# Side-chain replacements in a minibinder against a Knr4/Smi1-like protein

The target was a Knr4/Smi1-like domain-containing protein from Pseudomonadota, possibly a single domain of it. Its site combined loops bearing aromatic and aliphatic side chains with an acidic patch spread across strands and loops.

Target sequence: MAKEIASIIEEINRIDDPTGRKLTLPDDALIHKYESATGFQFSEDYKEFLKNVSNAFVGYLSPLILNEEMGGVYGELLTTIQQARSVGLPDNWLPICEDNGDYYCIAPDGLIRFWSHDGPSDESWPNLATWADEVWIQGK

Starting binder, 88 residues: GEEEIKALIKKIAEKLLERVEKSLERHKKKDPEFIEEFKKLIEEAEKLSAKEQIKIYEEFFEKHAGKFKYDNLPERFQYLVRELIDLQ

All structures and binding changes were predicted by computer, not measured at the bench. Each step was made on the baseline, the best design up to that point, and compared with it.

## K11→R

K11→R rendered the binder neither more nor less potent in the prediction. In helix 1, both side chains formed a salt bridge with target D17. Arginine traded contact with target F57 for a hydrogen bond to T19, apparently an even exchange, and K11 stayed.

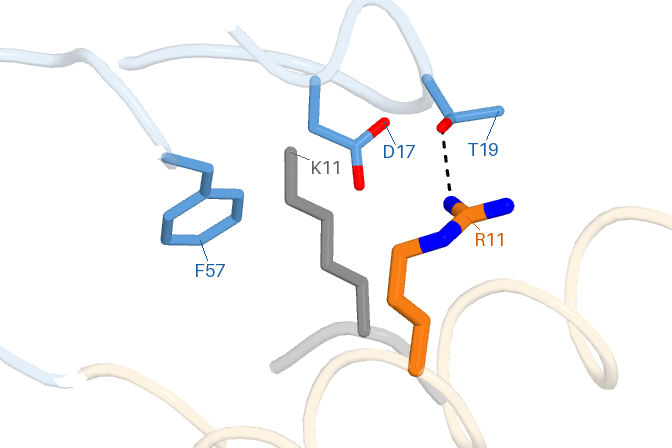
K11→R, with the old side chain in gray, the new in orange, and target D17, T19 and F57 in blue. These views use one predicted model apiece and draw its polar contacts as dashes; a bond that most other predictions lack is treated as absent in the text.

## K22→F

Computationally, the binder carrying K22→F bound less favorably than the baseline. The helix 1 lysine had rested against target Y60. Although aromatic rings can pair well, this variant could not be placed reliably on the target, so its contacts were unknown.

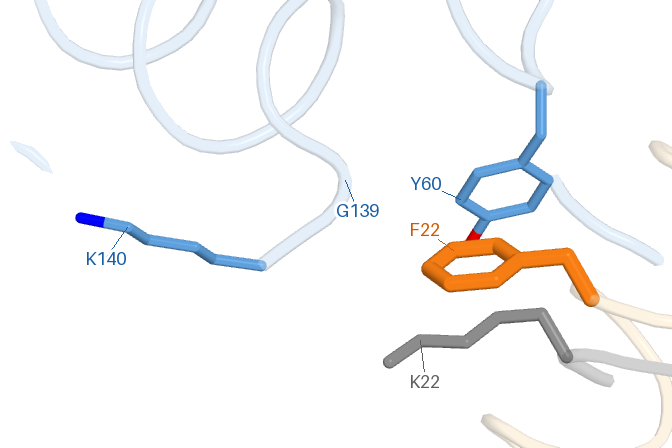
K22→F beside target Y60, G139 and K140.

## K22→T

The binder with K22→T was predicted to underperform the baseline. Its placement was also uncertain. With both a bulky ring and a short polar group faring worse, lysine's flexible reach toward target Y60, its charge, or both probably mattered.

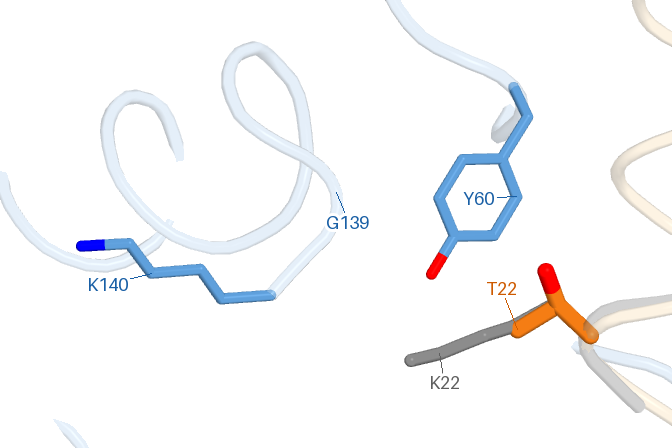
K22→T beside target Y60, G139 and K140.

## R26→N

Next came R26→N, which trailed the baseline in modelled binding. From helix 1, arginine had hydrogen-bonded to target Y104, lain against F114 and formed a salt bridge with E123. No dependable arrangement emerged for the variant, but a short, neutral asparagine seemed unlikely to fill all those roles.

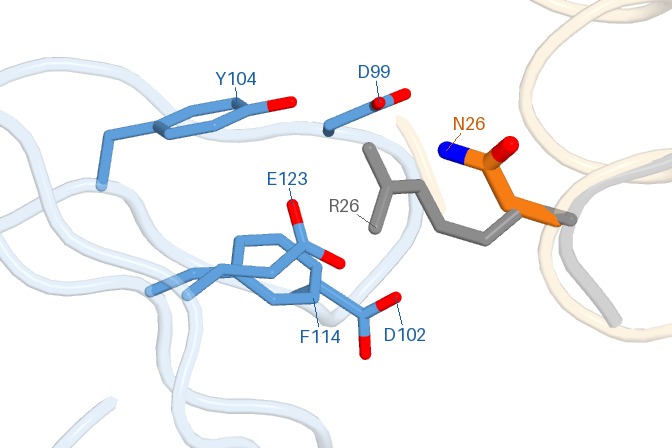
R26→N overlaid on the earlier design's pose, with target Y104, F114 and E123.

## Y79→H

Introducing Y79→H lowered predicted binding. The helix 4 tyrosine had leaned on target L23 and M70. The variant's position was unresolved, though the smaller, more polar histidine plausibly suited those nonpolar neighbors less well.

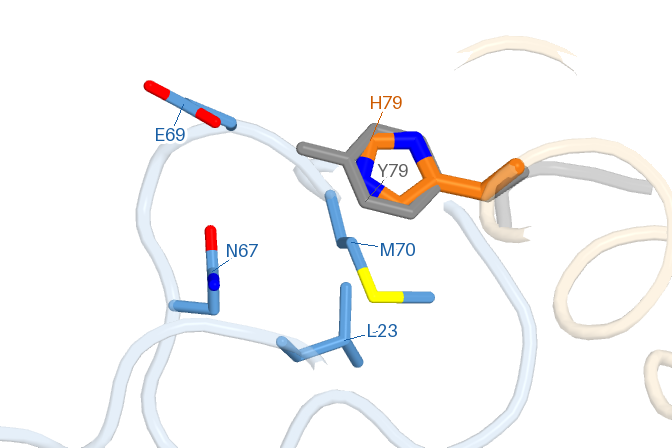
Y79→H near target L23 and M70.

## R76→T, Y79→F and E83→Q

Together, R76→T, Y79→F and E83→Q were computed to be strongly affinity-enhancing, and all entered the baseline. In helix 4, F79 settled among target I65, M70, V73, Y74 and G75, a setting that may favor a ring without a hydroxyl. Binder Q83 met target L23 and hydrogen-bonded to the N55 backbone, where glutamate had held no lasting contact. Position 76 only grazed the target before and after.

Elsewhere, binder L8 reached target G20, while binder R19 and R82 gained hydrogen bonds to target N100 and E69, respectively. No single replacement could be credited.

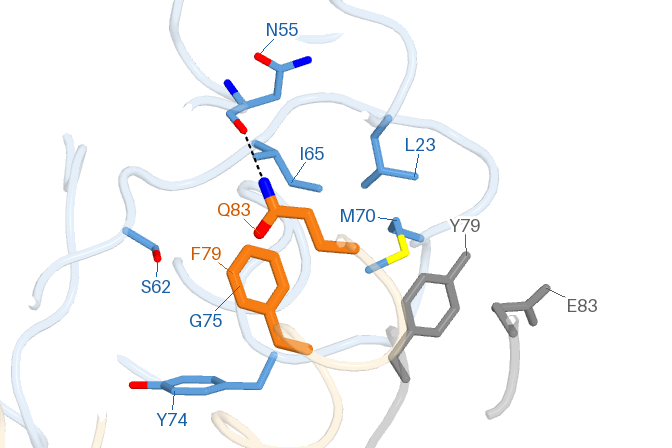
Y79→F and E83→Q, with the old binder overlaid on the new pose, among target L23, N55, I65, M70 and Y74.

## R19→K

R19→K rendered the binder more potent in the prediction and was carried forward. This helix 1 position kept its salt bridge with target E98 and its contacts with Y60 and N100. Lysine gave up a hydrogen bond to the target Y60 backbone but added contact with L61 and D99, suggesting that its smaller charged tip fitted the acidic patch better.

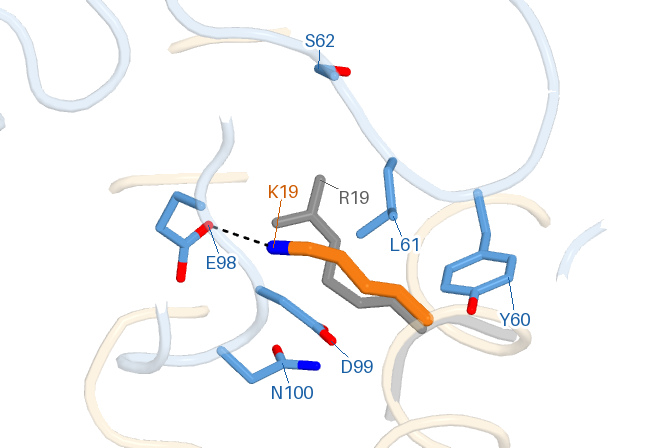
R19→K among target Y60, L61, E98, D99 and N100.

## H27→Q and F79→D

Computationally, the binder carrying H27→Q and F79→D compared unfavorably with the baseline. In helix 1, H27 had hydrogen-bonded to target D102, whereas glutamine only brushed D102 and S116. Of the target residues around F79, aspartate retained just V73. A charge in that largely nonpolar patch was a likely cost, although the replacements were not tested separately.

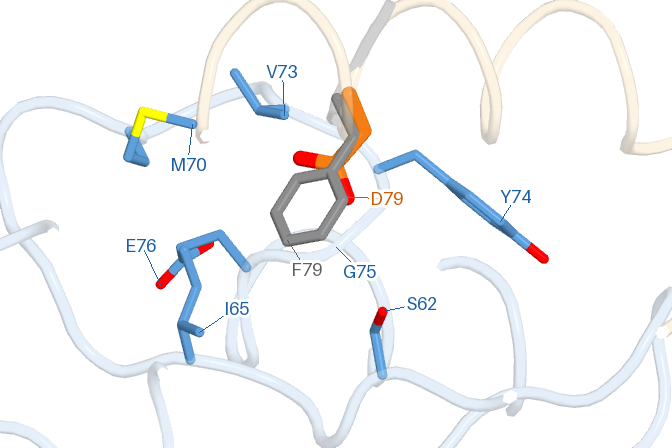
F79→D with target I65, M70, V73 and Y74.

## K69→P and N72→Y

The binder with K69→P and N72→Y was predicted to outbind the baseline and took its place. In helix 4, tyrosine stayed against target Y74 and G101, lost asparagine's hydrogen bond to the G101 backbone, and reached target N100 and Q83, hydrogen-bonding to the latter. In the preceding loop, proline touched target N100, giving up lysine's salt bridges with D102 and D118 and its contacts with H117.

Binder S23 gained hydrogen bonds to target D99 and N100, and binder F68 also met N100. A closer fit there may have outweighed the lost charge pairs.

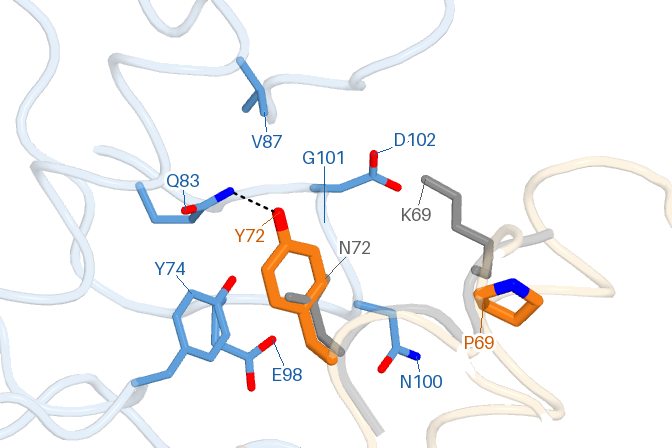
N72→Y and K69→P near target Y74, Q83, N100 and D102.

## L8→I, F79→M and L84→N

The variant carrying L8→I, F79→M and L84→N matched the baseline in modelled binding and was not adopted. I8 still lay against target T19 and G20, while M79 covered the ring's patch plus target E76. N84 preserved contact with target F57 and a hydrogen bond to R21, which ran between backbones and so presumably did not require leucine.

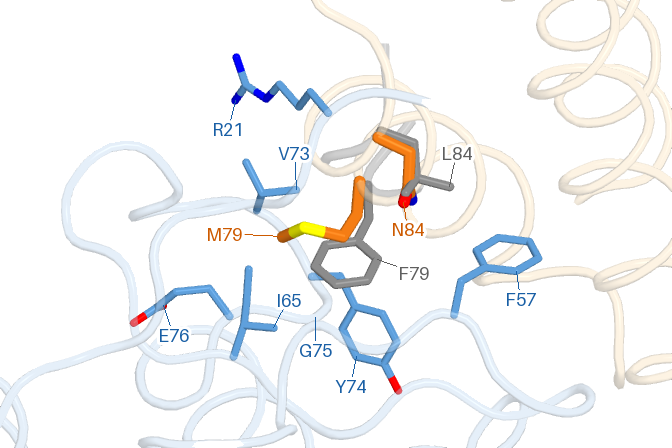
F79→M and L84→N with target R21, F57, I65 and V73.

## L8→I and F79→M

Introducing just L8→I and F79→M left predicted binding intact, and the baseline stood. Isoleucine again kept leucine's partners. Methionine lost target I65 but held M70, V73 and G75, suggesting that a flexible nonpolar chain could stand in for the ring.

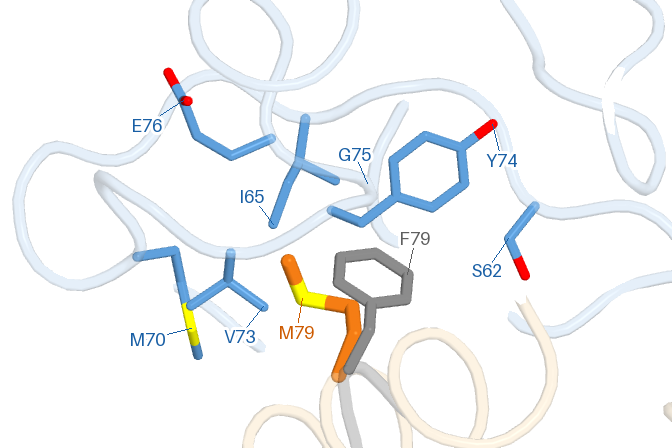
F79→M among target I65, M70, V73 and G75.

## I12→A and H27→Y

The pair I12→A and H27→Y was computed to be affinity-neutral and was not kept. Alanine lost only a glancing contact with target F57. Tyrosine maintained the hydrogen bond to target D102, exchanged the one to D118 for one to S116, and lay against H117 and D118. Either polar ring apparently served here.

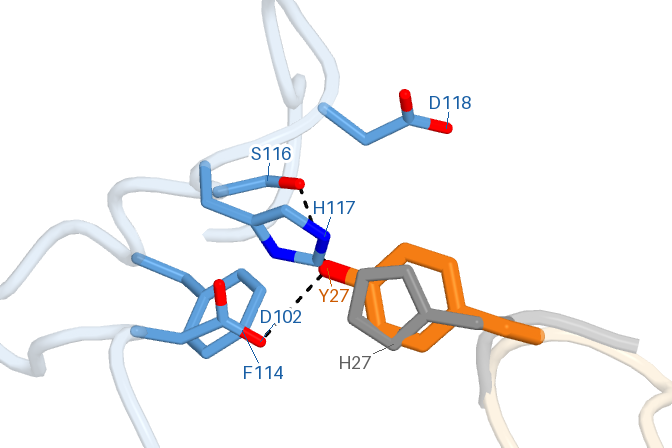
H27→Y beside target D102, S116, H117 and D118.

## Q83→E

Q83→E rendered the binder about as potent as before in the prediction, so glutamine remained. Glutamate still touched target L23 but lacked the hydrogen bond to the N55 backbone. This reversal suggested that the bond was dispensable and that the earlier large gain owed more to binder position 76, 79 or both.

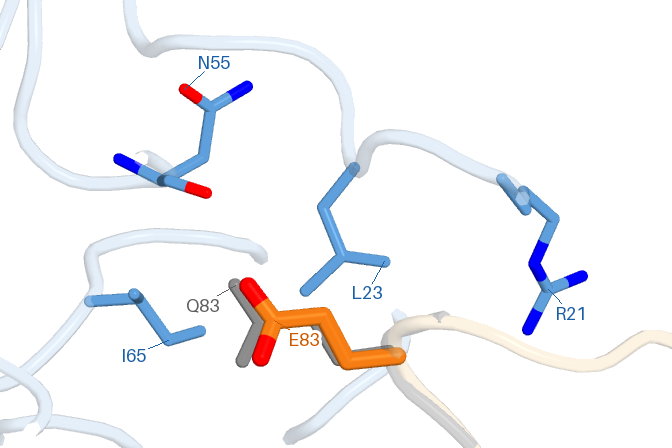
Binder Q83→E near target L23 and N55.

## L8→V and Y72→F

Computationally, the binder carrying L8→V and Y72→F bound comparably to the baseline, which was retained. Valine kept target T19 but lost G20. Phenylalanine stayed against target Y74, Q83 and G101 without the N100 contact or the hydrogen bond to target Q83, so the ring seemed to matter more than its hydroxyl.

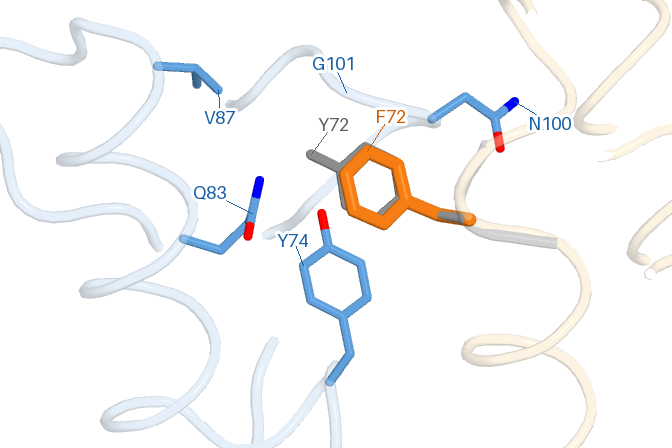
Y72→F among target Y74, Q83, N100 and G101.

## K15→E and Q83→N

The binder with K15→E and Q83→N was predicted to bind less well than the baseline. In helix 1, lysine had hydrogen-bonded to the target backbone at V58, G59 and L61. Glutamate stayed against that loop but bonded only at Y60, and binder L8 and K11 lost neighboring contacts.

N83 kept target L23 and lost the N55 bond, a loss tolerated before. That pointed toward position 15, where a carboxylate cannot donate hydrogen bonds to backbone carbonyls as lysine can.

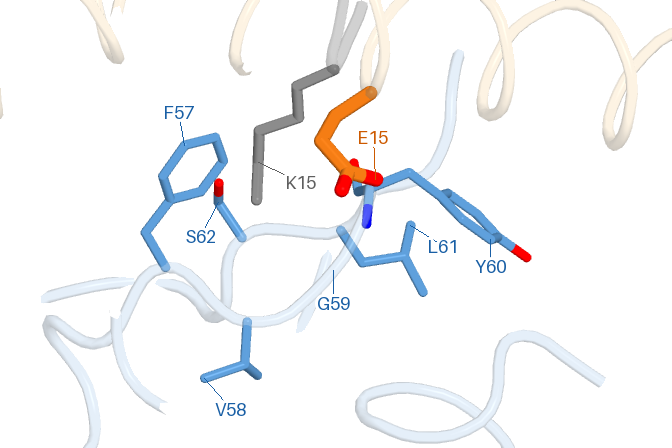
K15→E along target F57, V58, G59, Y60 and L61.

## L8→I, E75→P and L84→N

Then came L8→I, E75→P and L84→N, which together equaled the baseline in modelled binding without displacing it. I8 and N84 preserved their positions' contacts, and proline met target Y74 as glutamate had. Proline often disrupts helices, but was perhaps tolerated because it sat early in helix 4.

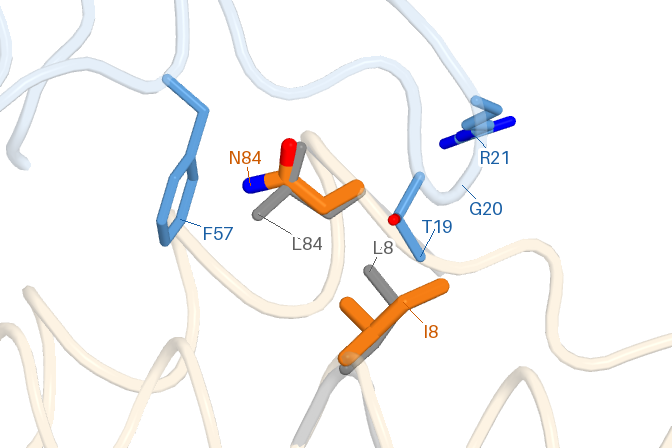
L84→N and L8→I with target T19, G20, R21 and F57.

## K11→T, K15→Y and Y72→E

Introducing K11→T, K15→Y and Y72→E sharply lowered predicted binding. The replacements removed the lysine paired with target D17, the lysine bonded to the target's loop backbone, and the ring beside target Y74. They also made the binder more negative against an acidic site. Any of these could have contributed, and the modelled complex was too uncertain to say which.

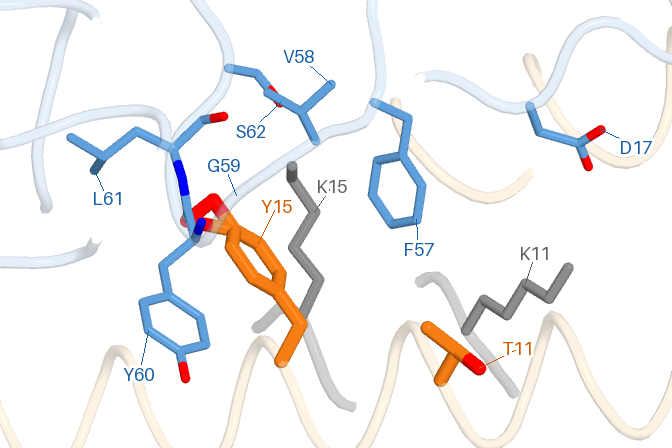
K15→Y and K11→T near target D17, F57 and Y60.

## The resulting design and the target's preferences

The best design carried R19→K, K69→P, N72→Y, R76→T, Y79→F and E83→Q. It was predicted to bind far better than the start, with a confidently modelled interface.

Final sequence: GEEEIKALIKKIAEKLLEKVEKSLERHKKKDPEFIEEFKKLIEEAEKLSAKEQIKIYEEFFEKHAGKFPYDYLPETFQFLVRQLIDLQ

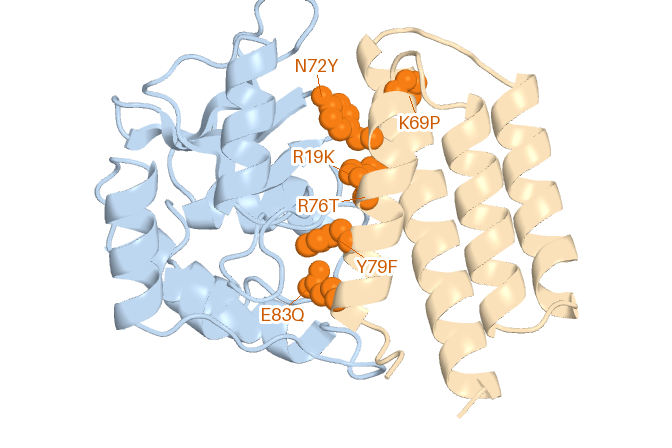
The final complex, with the target in pale blue, the binder in pale orange and side chains that differ from the start as orange spheres.

Along binder helix 1, the predictions favored long, positive side chains: lysine or arginine at 11 for target D17, lysine at 15 for the loop backbone, lysine at 19 for target E98, lysine at 22 beside target Y60, and arginine at 26 for target Y104, F114 and E123. A hydrogen-bonding ring suited position 27, facing target D102.

Along helix 4, they favored nonpolar phenylalanine or methionine at 79 against target M70 and V73, and an aromatic ring at 72 beside target Y74. These were modelled alongside binder T76 and P69, whose own contributions were not isolated. Binder positions 8, 12, 75, 83 and 84 tolerated some variation.

The predictions disfavored phenylalanine or threonine at 22, asparagine at 26 and histidine at 79. Designs with an acidic residue at 15, 72 or 79 also fared worse, though each carried other replacements too.